# Mutating a minibinder against a ClpS core domain protein

The target is an adaptor protein ClpS core domain-containing protein from Coscinodiscophyceae.

Target sequence: MTLSAGPAVLDKPATKKEEKVDKEAKKESAGAKSKGWAVRLYNDPMNKREFVARCLTEVCGLNDGSAYQVMMAAHQFGRSVIGNYHLEMAELYRDQLTEHGLVVDMVPLDDE

Starting binder: GLSPEEQRAAEYDAIAREMIAEYRRNARLAGISPEEAARRIEAGFEELREDKEAFVRTGDEDIINEYW

Structure prediction before any mutation:
Amino acid sequence: MTLSAGPAVLDKPATKKEEKVDKEAKKESAGAKSKGWAVRLYNDPMNKREFVARCLTEVCGLNDGSAYQVMMAAHQFGRSVIGNYHLEMAELYRDQLTEHGLVVDMVPLDDE
Amino acid sequence: GLSPEEQRAAEYDAIAREMIAEYRRNARLAGISPEEAARRIEAGFEELREDKEAFVRTGDEDIINEYW
């Protein structure tokens, strides 16, 4: 059972001041139109492994083996890449997985 | 001695506390608001309680190991 946070970083309150405001400006300009987006899955200890893998299959169309590998990578490394998609599909998958209760985000491909 | 059930209850509570803390950190990193994260944690409380009762009663480690 690995319930500890992966990297032992300080609980730095990187979000305390309105640094988050910068995110909106960056999203508008960054990579919405160029290379595509990685949709990423975070380790989610509130959900069972089978449920997570099923969501990946049903929402993103991964076969069972790929869904398992993505889920286990998130478990082992804290975060994994579900796949790379152009903007509209990445937003759809991010939103649908989030609606199922999973913790996901998306980033422009050259920002990894 | 120490009741095995009491020990398992304490163990589960510690695990659940760490699960919730990790969930909050990851939700924040993914851009989920604290209010939405709290709603999702609350929505999971009944399942956590049911799993706790089962783990306390049986000691079945699979109950804990089916989570991440």

All structures and binding effects described here are computed, not measured.

## Helix 1 and target Y42

The first mutant is I20->V + A30->Y, both in helix 1 of the binder. I20 grazes target M46, and A30 sits against target Y42. Applied to the starting design, our template, the pair strongly disfavors predicted binding. No reliable pose emerges. Tyrosine may not fit where alanine did, but the valine could also be responsible.

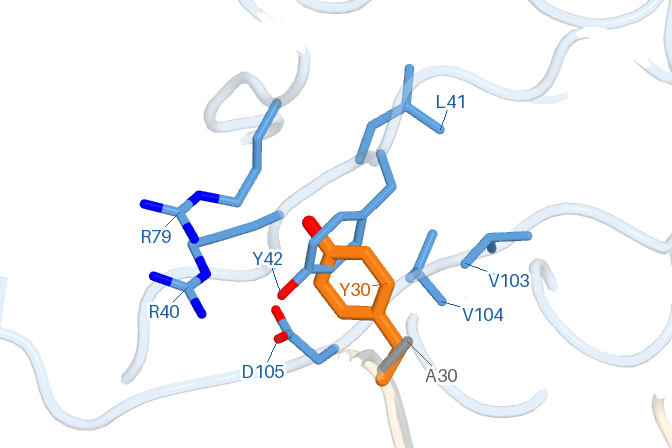
A30->Y, overlaid on the earlier pose near target Y42 and V103, with the old side chain gray, the new one orange and target residues blue. Dashes in these pictures mark polar contacts in a single prediction; the discussion ignores those that don't recur across predictions.

Binder N26 rests on target Y42 and hydrogen-bonds to the backbone of target N43. With N26->Q applied, predicted binding is maintained. Glutamine only brushes target Y42, N43, G78 and V103, and the pose shifts. Binder E22 and R40 lose hydrogen bonds while N65 and Y67 gain backbone bonds to target R49, so the changes may cancel. The template keeps N26.

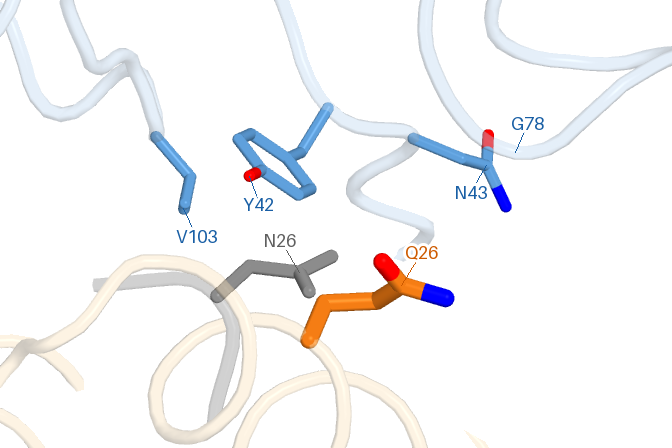
N26->Q with target Y42, N43, G78 and V103.

Binder L29 also leans on target Y42. Carrying L29->V, the modelled complex appears less stable than the template. Valine still touches Y42, so the contacts explain little, though a beta-branched residue is generally less comfortable in a helix.

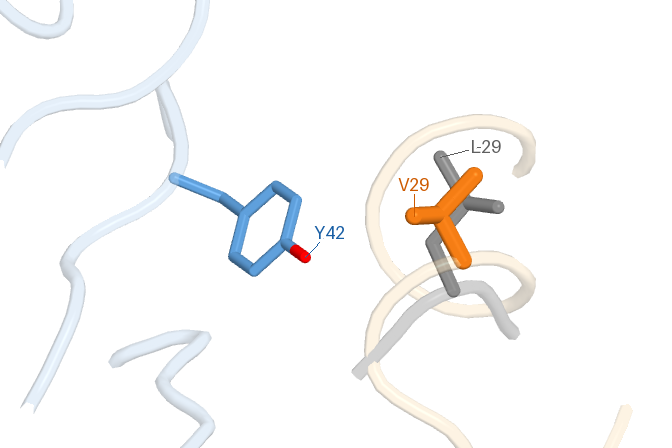
L29->V beside target Y42.

## The binder's tail and its helices

W68->L changes the binder's last residue. The tryptophan nestles among target N43, P45, R49, V52, M71, A74 and H75, and hydrogen-bonds to the backbone of N47. With leucine installed, the binder is predicted to be far superior, and this mutant becomes the template. L68 retains target R49, V52, M71 and H75 and bonds backbone to backbone with N47, while binder N65 gains a backbone bond to R49. Tryptophan may be too bulky for the tail to settle well in this pocket.

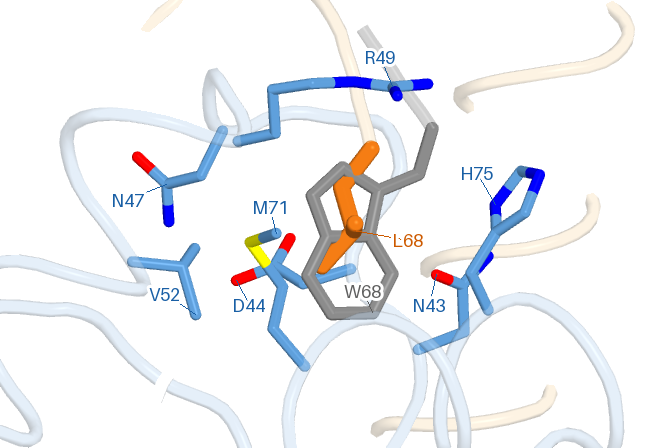
W68->L among target N43, N47, R49, V52, M71 and H75.

E22->Y + N26->F puts aromatic rings on helix 1. Binder E22 hydrogen-bonds to target N43 and lies against P45, while N26 contacts target Y42 and the N43 backbone. The prediction for this pair is a major setback. The model finds no convincing placement. Large rings could crowd this polar stretch, although their individual effects cannot be separated.

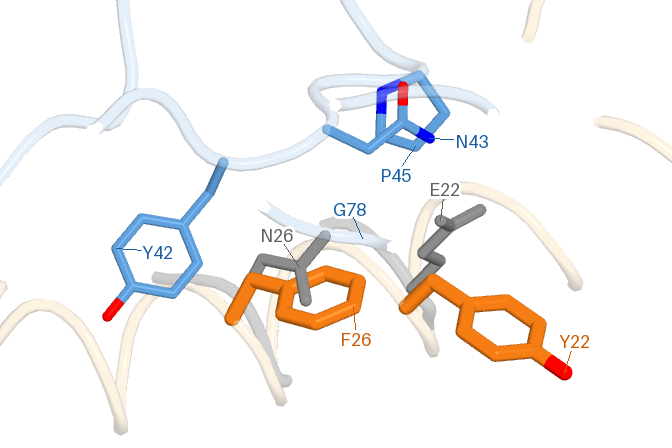
E22->Y + N26->F, overlaid on the earlier pose near target Y42, N43, P45 and G78.

Next is L48->F + Y67->L. Binder L48, in helix 2, just reaches target M46, and Y67 in the tail covers target M46 and K48. Applied to the template, these mutations heavily disfavor computed binding. F48 presses on M46, but L67 has no lasting target contact, and binder E66 and L68 lose their backbone bonds to target R49 and N47. The tail seems to loosen, and either mutation could be the cause.

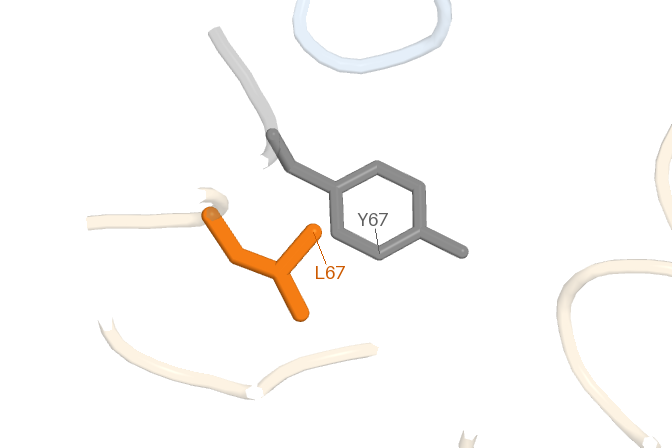
Y67->L, with the old binder overlaid on the new pose and no target residue near enough to draw.

E47->H + D51->Q replaces the helix 2 acids that form salt bridges with target K48. With both applied, predicted binding is sharply reduced. H47 only skims target M46 and K48, Q51 makes no consistent contact, and binder L68 loses its bond to target N47. Removing the lysine's negative partners is the likely problem.

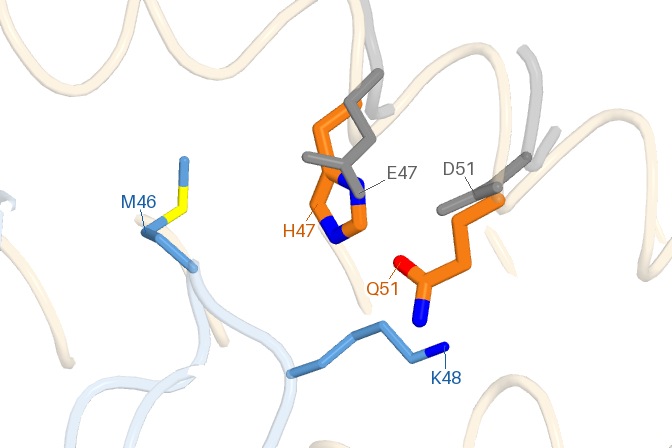
E47->H + D51->Q near target M46 and K48.

In L29->I + R40->L, the original binder leucine contacts target Y42, and the helix 2 arginine lightly touches target T98, G101 and L102. Carrying the pair, the modelled complex appears much less stable than the template. There is no trustworthy pose to inspect. Isoleucine is beta-branched like the earlier valine, and leucine lacks arginine's hydrogen-bond donors, so both may contribute.

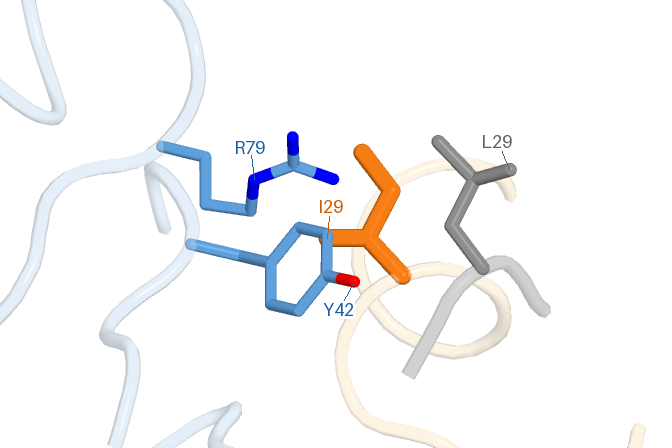
L29->I, overlaid on the earlier pose beside target Y42 and R79.

## Around the target loop from N43 to M46

Binder I41, in helix 2, sits against target M46. With I41->F installed, the binder is expected to be far inferior. Phenylalanine still meets M46, so the contacts do not account for the drop. The ring may disturb packing between the binder's own helices.

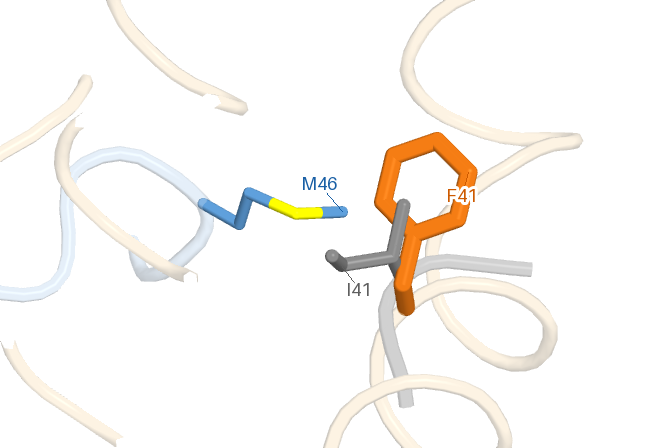
I41->F beside target M46, with the old binder overlaid on the new pose.

Y23->T alters a helix 1 residue that lies across target D44, M46 and V103. The computed verdict is an improvement, and T23 joins L68 in the template. Threonine gives up V103, stays against D44 and M46, and adds a hydrogen bond to D44. Binder R40 also settles against target G101. A short side chain with a well-placed hydroxyl apparently suits the aspartate better than a long aromatic one.

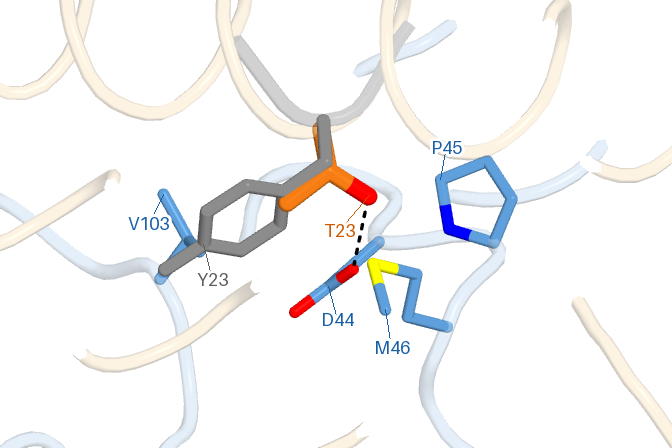
Y23->T with target D44, P45, M46 and V103.

L48->F now comes alone, with binder L48 resting on target M46. Applied to the template, it strongly disfavors predicted binding. The M46 contact survives, leaving no obvious explanation, though crowding is plausible. This also means the earlier double mutant's loss cannot simply be blamed on Y67->L.

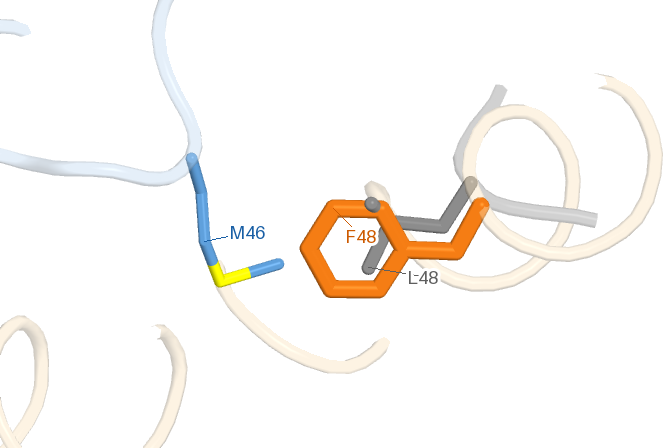
L48->F next to target M46.

E22->D shortens the binder acid that hydrogen-bonds to target N43 and touches P45. With it applied, predicted binding is reduced. Aspartate keeps P45 but loses the N43 bond, and other contacts reshuffle, with binder I20 leaving target M46 and L68 leaving target H75. The cost may come from the shorter side chain and its poorer helix propensity more than from that bond alone.

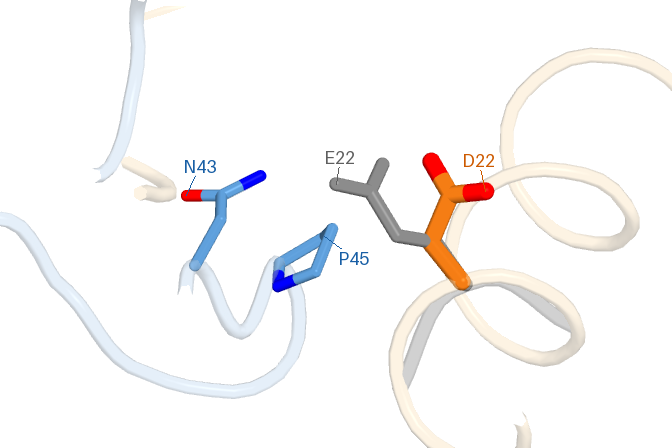
E22->D with target N43 and P45.

N26->H returns to the binder asparagine that meets target Y42 and the N43 backbone. Carrying histidine, the modelled complex appears far less stable than the template. Yet H26 keeps the hydrogen bond and contacts target Y42, N43 and G78, while binder L68 slips off target V52. Since glutamine is tolerated, this spot may accept a flexible amide more readily than a rigid ring.

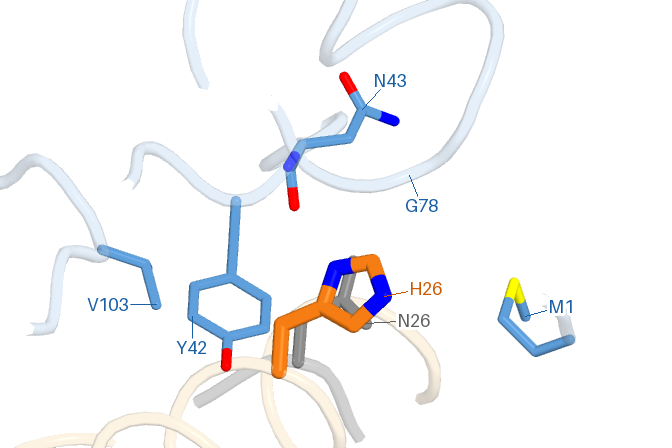
N26->H among target Y42, N43, G78 and V103.

M19->D + E66->Q spans helices 1 and 3. Binder M19 covers target P45 and M46, while E66 touches target K48 and bonds backbone to backbone with R49. With both installed, the binder is predicted to be greatly inferior. It adopts no dependable pose. A carboxylate against nonpolar proline and methionine is my main suspect, but the mutations are not tested separately.

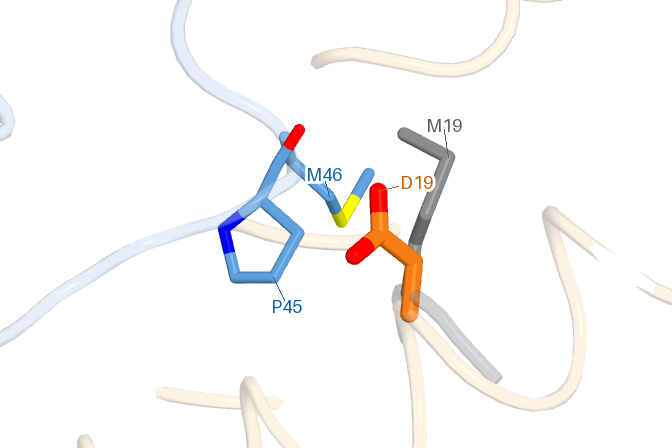
M19->D, overlaid on the earlier pose by target P45 and M46.

## Helix 2 and the C-terminal end

Binder R40 now hydrogen-bonds to the backbones of target T98, G101 and L102, and lies against G101. For R40->S, the prediction is a large setback. Serine only grazes G101. It is presumably too short to reach the backbone carbonyls available to arginine.

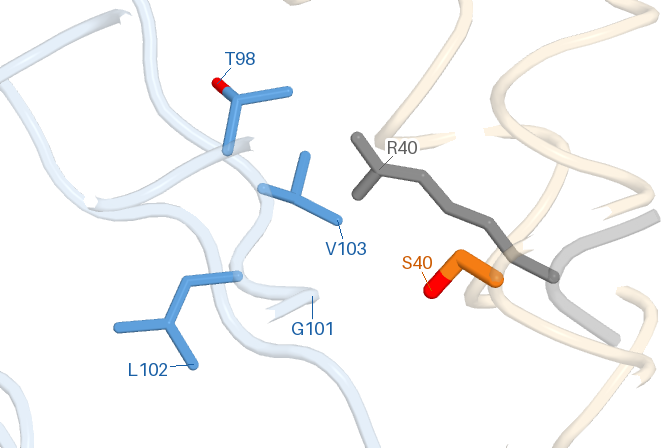
R40->S near target T98, G101, L102 and V103.

In G44->H + L68->F, the binder's helix 2 glycine hardly meets target M46. L68 contacts target K48, R49, V52, M71 and H75, and its backbone bonds to N43, N47 and H75. Applied to the template, the pair favors predicted binding, and both mutations are carried forward. H44 rests on target M46 and hydrogen-bonds to its backbone. F68 keeps leucine's backbone bonds and adds packing against target L41, Y42, N43, D44 and A74, although binder R40 loses some contacts. Phenylalanine may fill the pocket without tryptophan's bulk, but neither mutation can be credited alone.

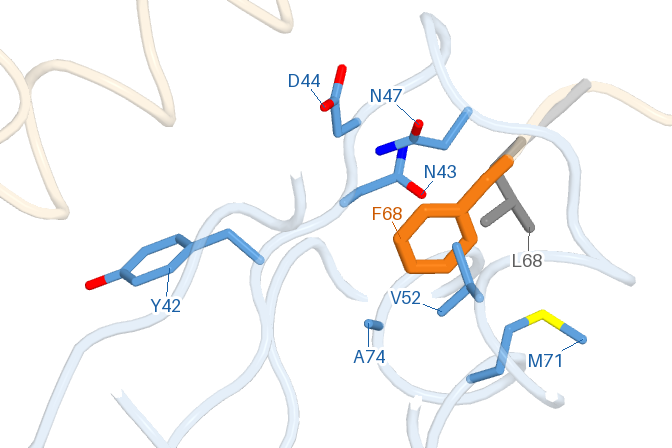
L68->F among target Y42, N43, D44, N47, V52, M71 and A74.

Binder Y67 lies along target K48, and its backbone bonds to target R49. With Y67->H applied, predicted binding is maintained. Histidine preserves both interactions and adds a hydrogen bond to the target P45 backbone, while binder M19 loses target M46. Either ring seems adequate here, and the template keeps tyrosine.

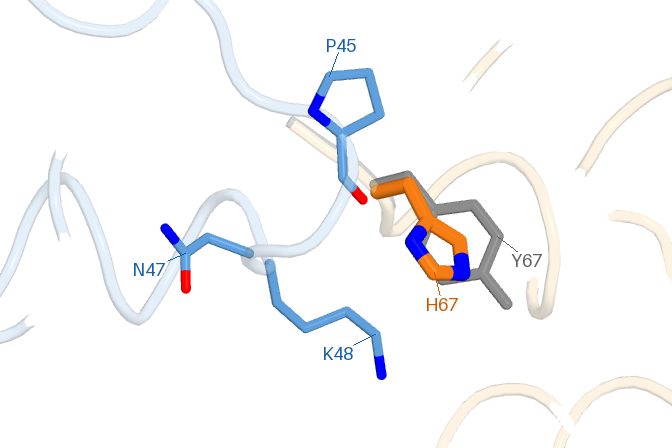
Y67->H with target P45, N47 and K48.

E22->R + E66->L replaces the binder glutamate that contacts target N43 and P45, and the one whose backbone bonds to target R49. Carrying both, the modelled complex appears as stable as the template, which stays unchanged. R22 loses the N43 bond but still touches P45, and L66 keeps the backbone bond. Unless the effects cancel, neither position needs a negative charge.

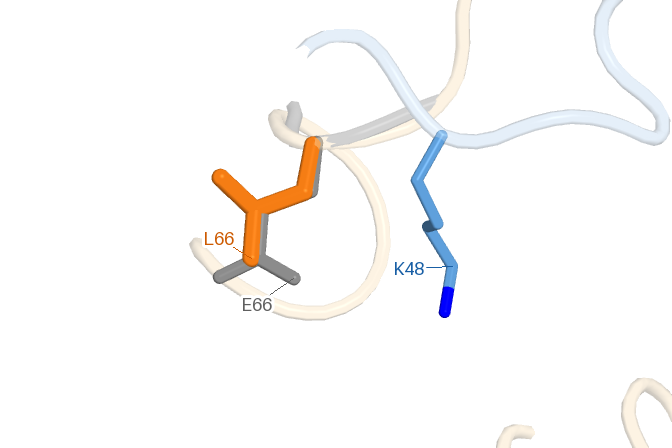
E66->L beside target K48.

## What this target wants from a binder

The best design carries Y23->T + G44->H + W68->F, with a confidently modelled interface and far better predicted binding than the start.

Final binder: GLSPEEQRAAEYDAIAREMIAETRRNARLAGISPEEAARRIEAHFEELREDKEAFVRTGDEDIINEYF

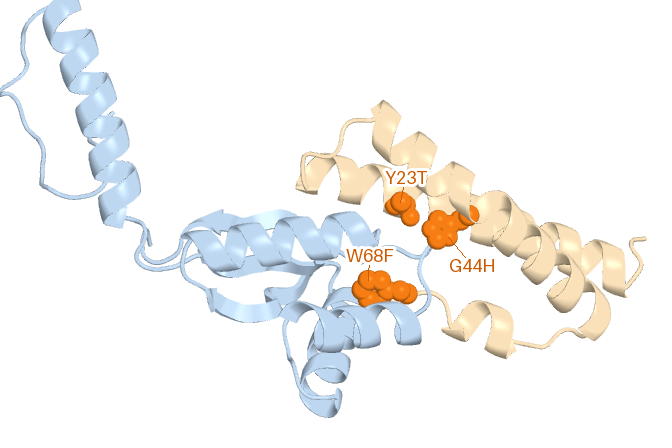
The whole final complex, with the target pale blue, the binder pale orange and side chains that differ from the start as orange spheres.

The predictions favor a hydrophobic last residue smaller than tryptophan in the pocket around target V52, M71 and H75: leucine, or phenylalanine as tested alongside binder H44. The preceding residues hold target R49 through their backbones, and tyrosine or histidine suits position 67.

Around target M46, they favor binder M19, I20, I41 and L48 as a nonpolar cradle, with H44 reaching the backbone and T23 bonding to target D44. Target Y42 is served by binder L29, A30 and an amide at 26. Keep binder E47 and D51 facing target K48, R40 reaching the target backbone near L102, and a long side chain at 22 over target P45.

The modelled results argue against phenylalanine at binder positions 41 and 48, histidine at 26, valine at 29, aspartate at 22 and serine at 40. Tyrosine at 30 and aspartate at 19 are also suspect, though each is seen only in a double mutant.